The target is a bacterial XXXCH domain-containing protein.

Target sequence: MDFQTLKGNMDEVFERILDKTNHGEQPELKDAQEFVRLCRLLHMQASEEWAAEAEDFAHLAEKFLQVLKEDDLQESIVIVESLDAAKDYCHRMFSL

Starting nanobody, numbered sequentially along the chain: EVQLVESGGGLVQAGGSLRLSCVASGITIGNRFLAWYRQPPGNERDWVATIMRSWEVYADSVKGRFTVSRDNAKNTLYLQMNSLEPEDTATYYCWDGNAIIWGQGTLVTVSS

Computed backbone of the complex, before any changes:
Amino acid sequence: MDFQTLKGNMDEVFERILDKTNHGEQPELKDAQEFVRLCRLLHMQASEEWAAEAEDFAHLAEKFLQVLKEDDLQESIVIVESLDAAKDYCHRMFSL
Amino acid sequence: EVQLVESGGGLVQAGGSLRLSCVASGITIGNRFLAWYRQPPGNERDWVATIMRSWEVYADSVKGRFTVSRDNAKNTLYLQMNSLEPEDTATYYCWDGNAIIWGQGTLVTVSS
Repeated sequence: MDFQTLKGNMDEVFERILDKTNHGEQPELKDAQEFVRLCRLLHMQASEEWAAEAEDFAHLAEKFLQVLKEDDLQESIVIVESLDAAKDYCHRMFSL
Repeated sequence: EVQLVESGGGLVQAGGSLRLSCVASGITIGNRFLAWYRQPPGNERDWVATIMRSWEVYADSVKGRFTVSRDNAKNTLYLQMNSLEPEDTATYYCWDGNAIIWGQGTLVTVSS
């Protein structure tokens, strides 16, 4: 999967997740699973320049999935807000 | 065991400044997702700022007025709050995204 396709797929999945949490609703489990899979692929493609950030991002996504499986909506929302902040930062700093 | 303890809250006049501290134990804070949240009286908890490694992101309502930072030697997360407004009145909490743990909070009251 090329980088632009990976980025586009991640954006689409995350938009669905973020829409749910912005309305105080539980994200779909399959969307969380797909997002984690895509974050791991991003980390595998990461150059040395941003590999540490990609790893941290993938780890936080894994924590989101863990918390979602535990049915803790409030903590899921908190983690999604941090993922959103991290995604926005990566776009600005690394032209991703 | 990870513990987060906030301090530095208090009463301040509008236009004033405060610096909040969050002392961590059980972890080294340098490589963690750390955030500040606030809960205004009678309202839901709102995100304020996030710090990861050496970068920071802020909620629009606090951009340019608040600065998040950390001191690895003191294992402490800070929130410098300048140009405070009455709507900044809230209990401020620090949060660690790796262990999914909250501090107990510190109250900030901004009088007009």

All structures and outcomes here were computed, and none was confirmed by experiment.

The first candidate, T28D/N31D, seemed not to matter for predicted binding. Neither CDR1 position held a steady contact with the target before or after, so the new negative charges probably had nothing to act on. The starting design remained the baseline.

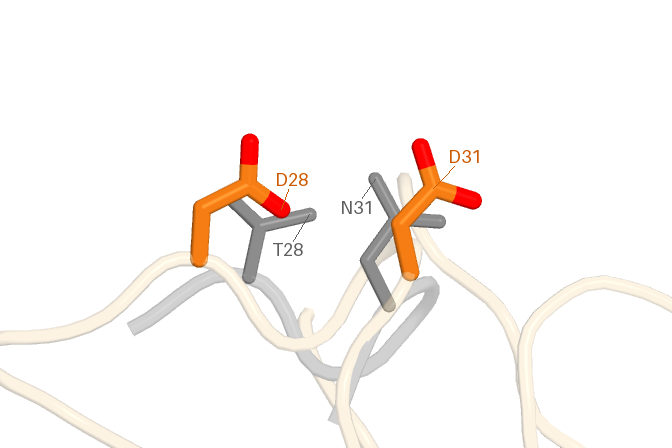
T28D/N31D, with no target residue near enough to draw; close-ups show old side chains in gray, new ones in orange and target residues in blue. The close-ups each come from a single predicted structure, whose polar contacts are dashed; the discussion ignores those that don't recur across predictions.

The N31D variant was predicted to engage the target about as strongly as the baseline did. D31 again found no partner. Small gains elsewhere, such as binder W55 reaching target C90, brought no clear benefit, and the mutation was dropped.

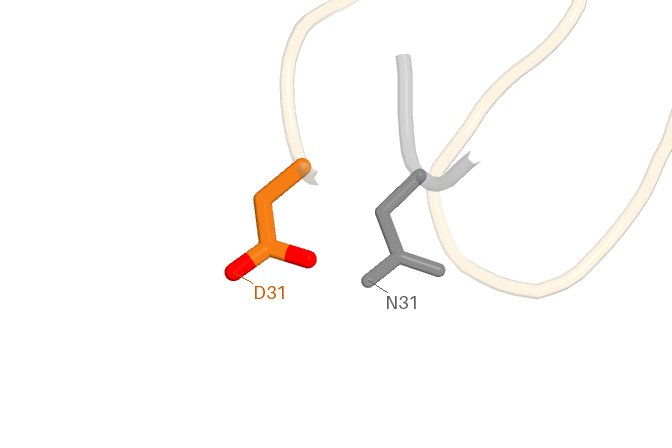
N31D, with no target residue near enough to draw.

As for W95L/N98A, the modelled binder ended up binding worse, with no reliable placement on the target. In CDR3, W95 had hydrogen-bonded to target E75 and covered V78, I79 and S82, while N98 had bonded to target K63 through its backbone. Leucine lacks tryptophan's broad ring and NH donor, a plausible cause, though the mutations were not separated.

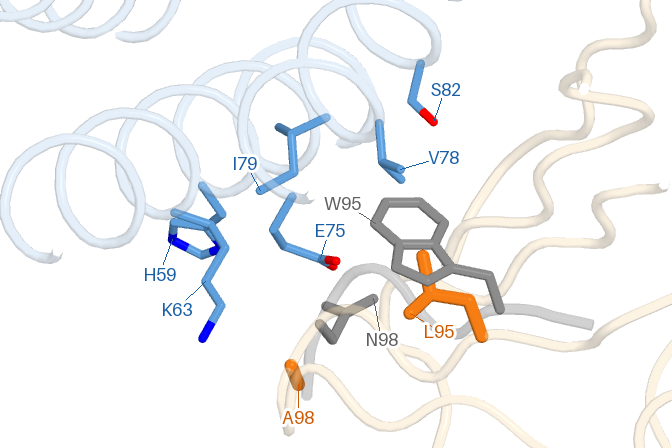
W95L/N98A near target H59, K63, E75, V78, I79 and S82.

S54G/N98H seemed to help predicted binding and became the baseline. Position 54 in CDR2 made no steady contact as either residue. H98 only grazed target K63, where N98 had made a backbone hydrogen bond, while binder I100 now leaned on that lysine. These shifts did not clearly explain the gain or assign it to either mutation.

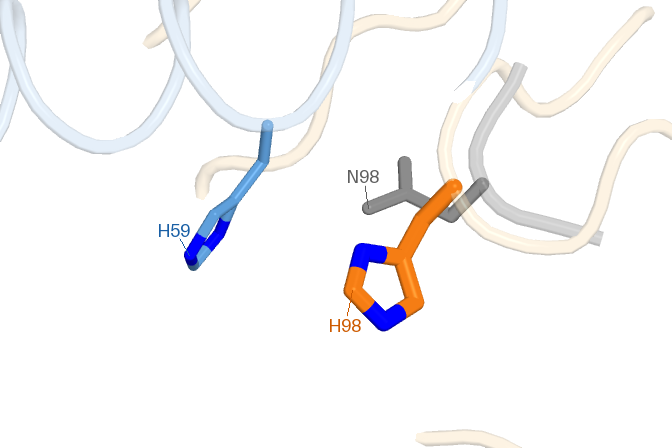
N98H beside target H59.

The W55G/I100L variant engaged the target less strongly in the model than the baseline did. Glycine removed the CDR2 ring that had rested on target Y89, although binder G54 gained a backbone hydrogen bond there. In CDR3, L100 kept target I79 but lost K63 and E75. Either loss of packing could have been responsible.

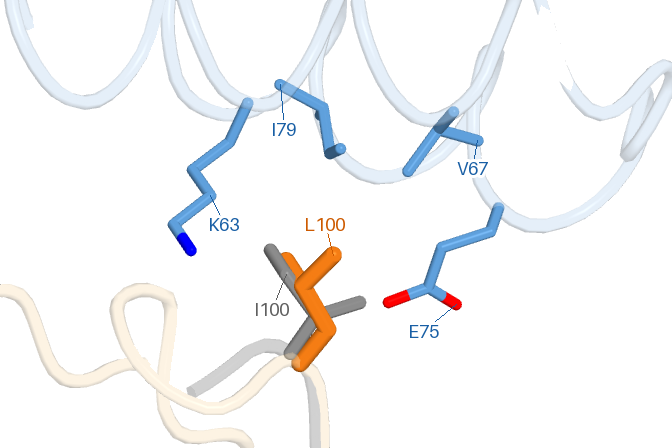
I100L among target K63, V67, E75 and I79.

With M52I/G97D, predicted binding ended up far worse, and the binder could not be placed with confidence. M52 in CDR2 had lain against target E53, D56 and Y89, and G97 in CDR3 had skimmed L60 and K63. Branching at 52 or a charged side chain at 97 may have crowded the interface.

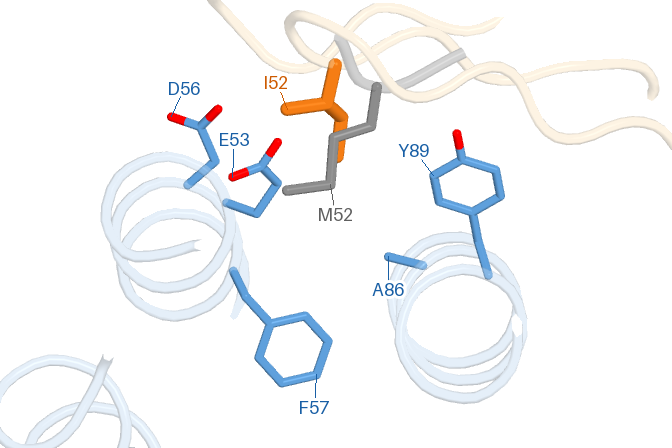
M52I near target E53, D56, F57, A86 and Y89.

I100T alone seemed to hurt predicted binding. Threonine still met target K63 and E75 but no longer reached I79. Since it is shorter and more polar than isoleucine, the result suggested that hydrophobic contact with I79 was valuable.

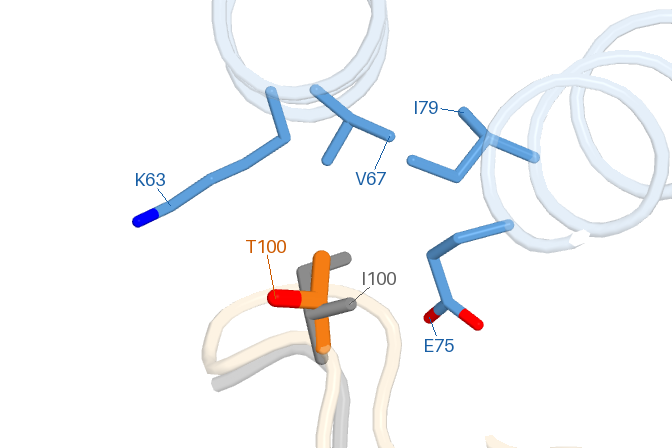
I100T among target K63, V67, E75 and I79.

The R53L/I100T variant was computed to engage the target far less strongly than the baseline, and its position became uncertain. R53 in CDR2 had formed a salt bridge with target D56 and lain along A52 and E53. Leucine cannot pair with an acid, which probably compounded the cost already seen for I100T.

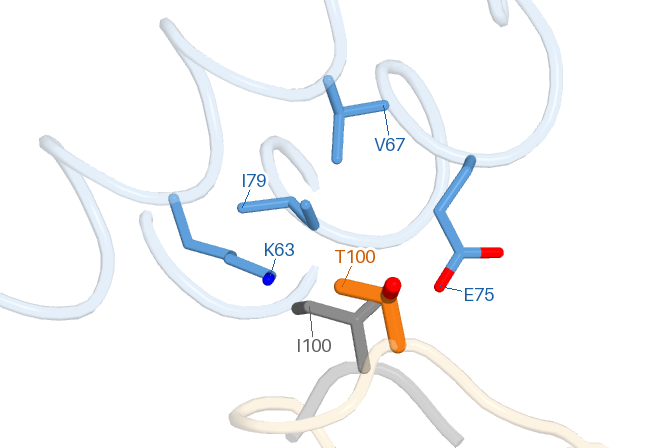
I100T, from the R53L/I100T candidate, with target K63, V67, E75 and I79.

As for V57I, the binder ended up with weaker predicted binding. Valine in CDR2 had sat against target A85, and isoleucine extended to A86 and Y89 as well. Meanwhile, binder Y37 traded its hydrogen bond to target E81 for one to S82. The extra bulk may have nudged the binder out of its preferred seat, so more contact did not mean a better fit.

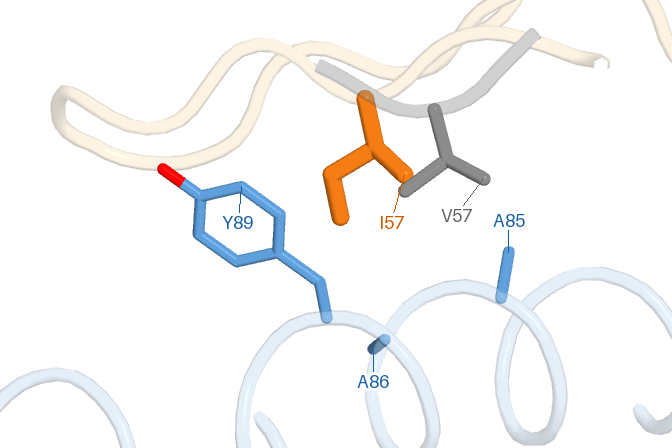
V57I beside target A85, A86 and Y89.

T50Y/G97R seemed to hurt predicted binding severely and left no dependable binding geometry. T50 in CDR2 had lightly touched target S82 and A85, and G97 had lain close to L60 and K63. Both replacements were much larger, so a lack of room was a likely explanation, at either site or both.

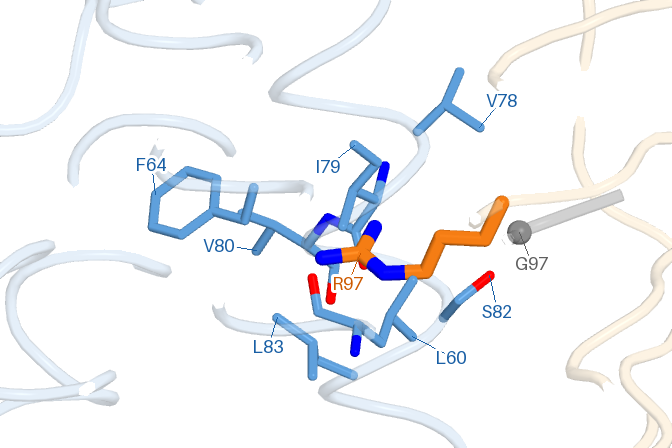
G97R laid onto the baseline's pose, with target L60, F64, V78, I79, S82 and L83.

The F33L/W95Y variant was expected to engage the target far less strongly than the baseline, and the model could not settle on a complex. F33 in CDR1 had pressed against target D56, L60 and A86. Leucine offers less surface, while tyrosine at 95 may not reproduce both tryptophan's bond to target E75 and its cover of V78 and I79.

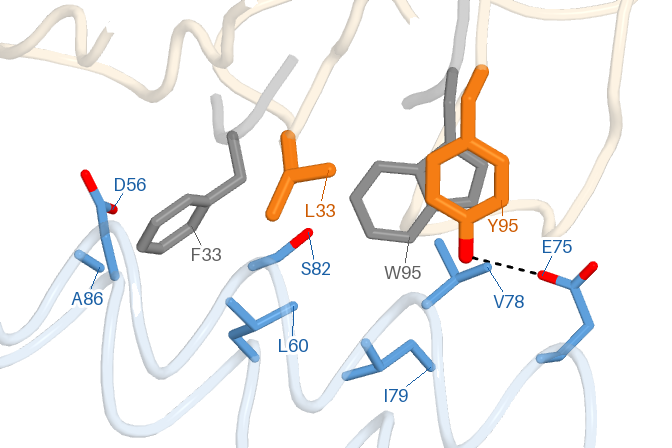
F33L/W95Y with target D56, L60, E75, V78, I79, S82 and A86.

With M52S, the modelled binder ended up binding better, and this became the baseline. Serine gave up methionine's contacts with target E53 and Y89 and only brushed D56. However, binder T50 gained a hydrogen bond to target S82, while binder Y37 and W55 settled against target E81 and A85, respectively. The smaller side chain apparently let its neighbours sit closer.

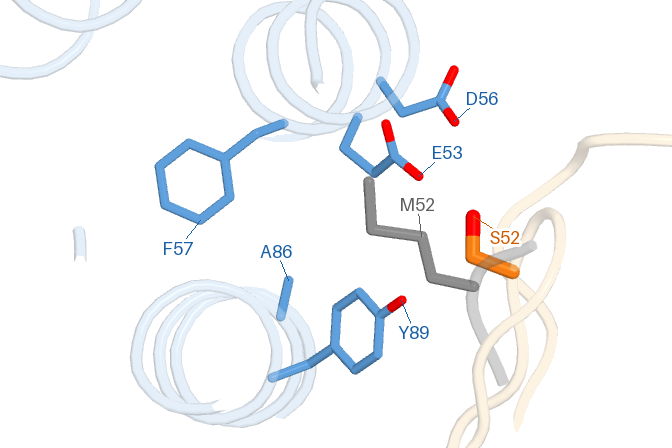
M52S near target E53, D56, F57, A86 and Y89.

N31D/I100T seemed to hurt predicted binding. Position 31 lost its faint touch on target D56, and T100 again lost target I79. Binder S52 and R53 gained polar contacts with target D56 and E55, but binder F33 left target A86. The earlier single mutations pointed to I100T as the likelier cause.

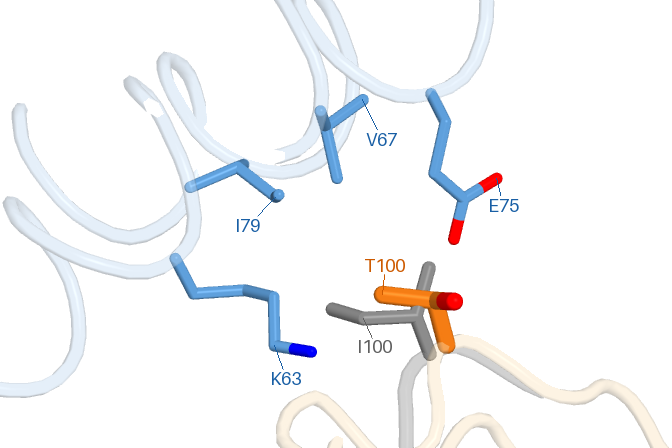
I100T, from the N31D/I100T candidate, with target K63, V67, E75 and I79.

The N31D/V57E variant engaged the target far less strongly in the prediction than the baseline did. D31 had no steady partner, while E57 kept target A85 and formed a salt bridge with R92. That bridge may not have repaid the cost of bringing a charged group against a small nonpolar patch.

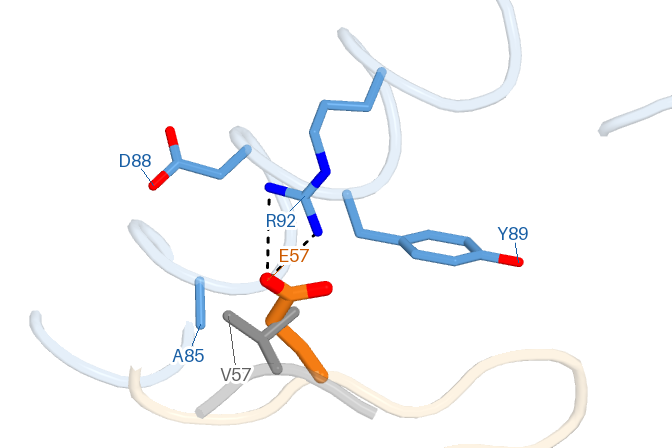
V57E, from the N31D/V57E candidate, with target A85, D88, Y89 and R92.

As for V57E alone, predicted binding ended up far worse, with no trustworthy placement. Glutamate was therefore enough to do the damage. Together with V57I, this suggested that the spot facing target A85 suited a compact, nonpolar side chain.

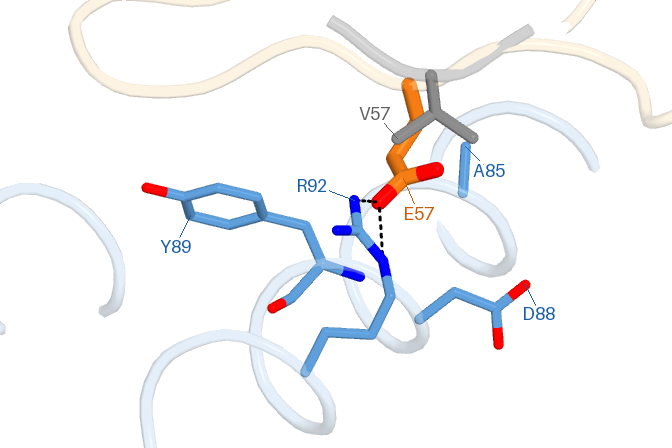
V57E beside target A85, D88, Y89 and R92.

I100T, now tried alone on the baseline carrying M52S, seemed to hurt predicted binding severely. Isoleucine had rested on target E75 and I79, whereas the threonine variant found no convincing position. The direction matched the earlier results, though the contacts did not explain the larger penalty.

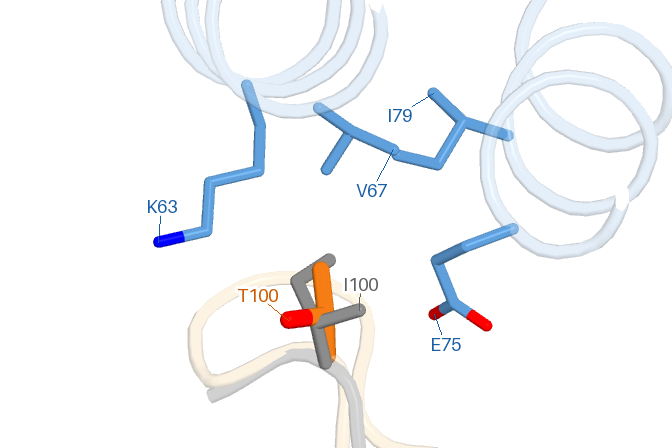
I100T surrounded by target K63, V67, E75 and I79.

The R32H/W55F variant was predicted to engage the target more strongly than the baseline, and replaced it. Position 32 in CDR1 made no steady contact either way. F55 lost target A85 but kept A86 and Y89, and binder F33 gained target F57. A smaller aromatic ring may have fitted more comfortably, though neither mutation was tested alone.

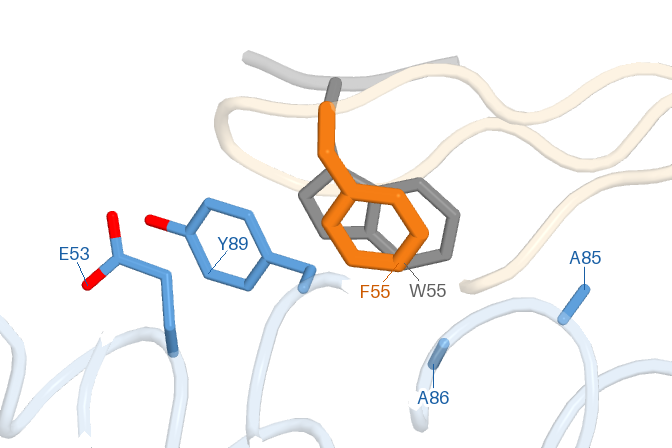
W55F near target E53, A85, A86 and Y89.

With N31D on this baseline, the binder ended up binding about as well as before in the model. Aspartate, like asparagine, only grazed target D56. Binder R53 gained a salt bridge to target E55 and lost contact with A52, among other shifts that brought no net benefit, so the mutation was not kept.

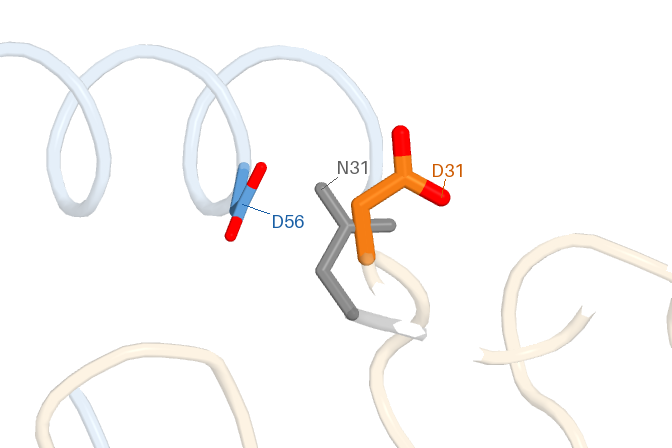
N31D beside target D56.

The best design carried R32H, M52S, S54G, W55F and N98H. It had a confidently modelled interface and was predicted to bind far better than the start.

Final sequence: EVQLVESGGGLVQAGGSLRLSCVASGITIGNHFLAWYRQPPGNERDWVATISRGFEVYADSVKGRFTVSRDNAKNTLYLQMNSLEPEDTATYYCWDGHAIIWGQGTLVTVSS

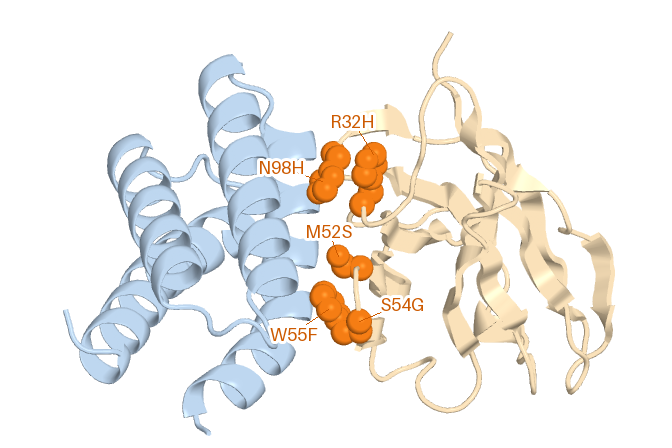
The final complex, with the target in pale blue, the binder in pale orange and the mutated side chains as orange spheres.

Against this helical site, the predictions favor aromatic and hydrophobic packing supported by well-placed polar bonds. Around target E75, V78 and I79, they favor tryptophan at binder 95 and isoleucine at 100, with framework W102 and Y37 alongside, hydrogen-bonded to target E75 and E81, respectively. Binder F33 covers target F57, L60 and A86, positively charged R53 pairs with target D56, and the backbone of H98 bonds to target K63. An aromatic at binder 55 suits target A86 and Y89, while compact V57 joins framework W47 over target A85. Small residues appear preferable at binder 50, 52 and 97, with T50 bonding to target S82, although only 52 was tested alone.

The predictions disfavor threonine at binder 100 and extra bulk or negative charge at 57. On the weaker evidence of paired mutations, they also disfavor replacing binder F33, R53 or W95, or stripping the ring from 55. Adding acids at binder 28 and 31, away from the main contacts, offered no predicted gain.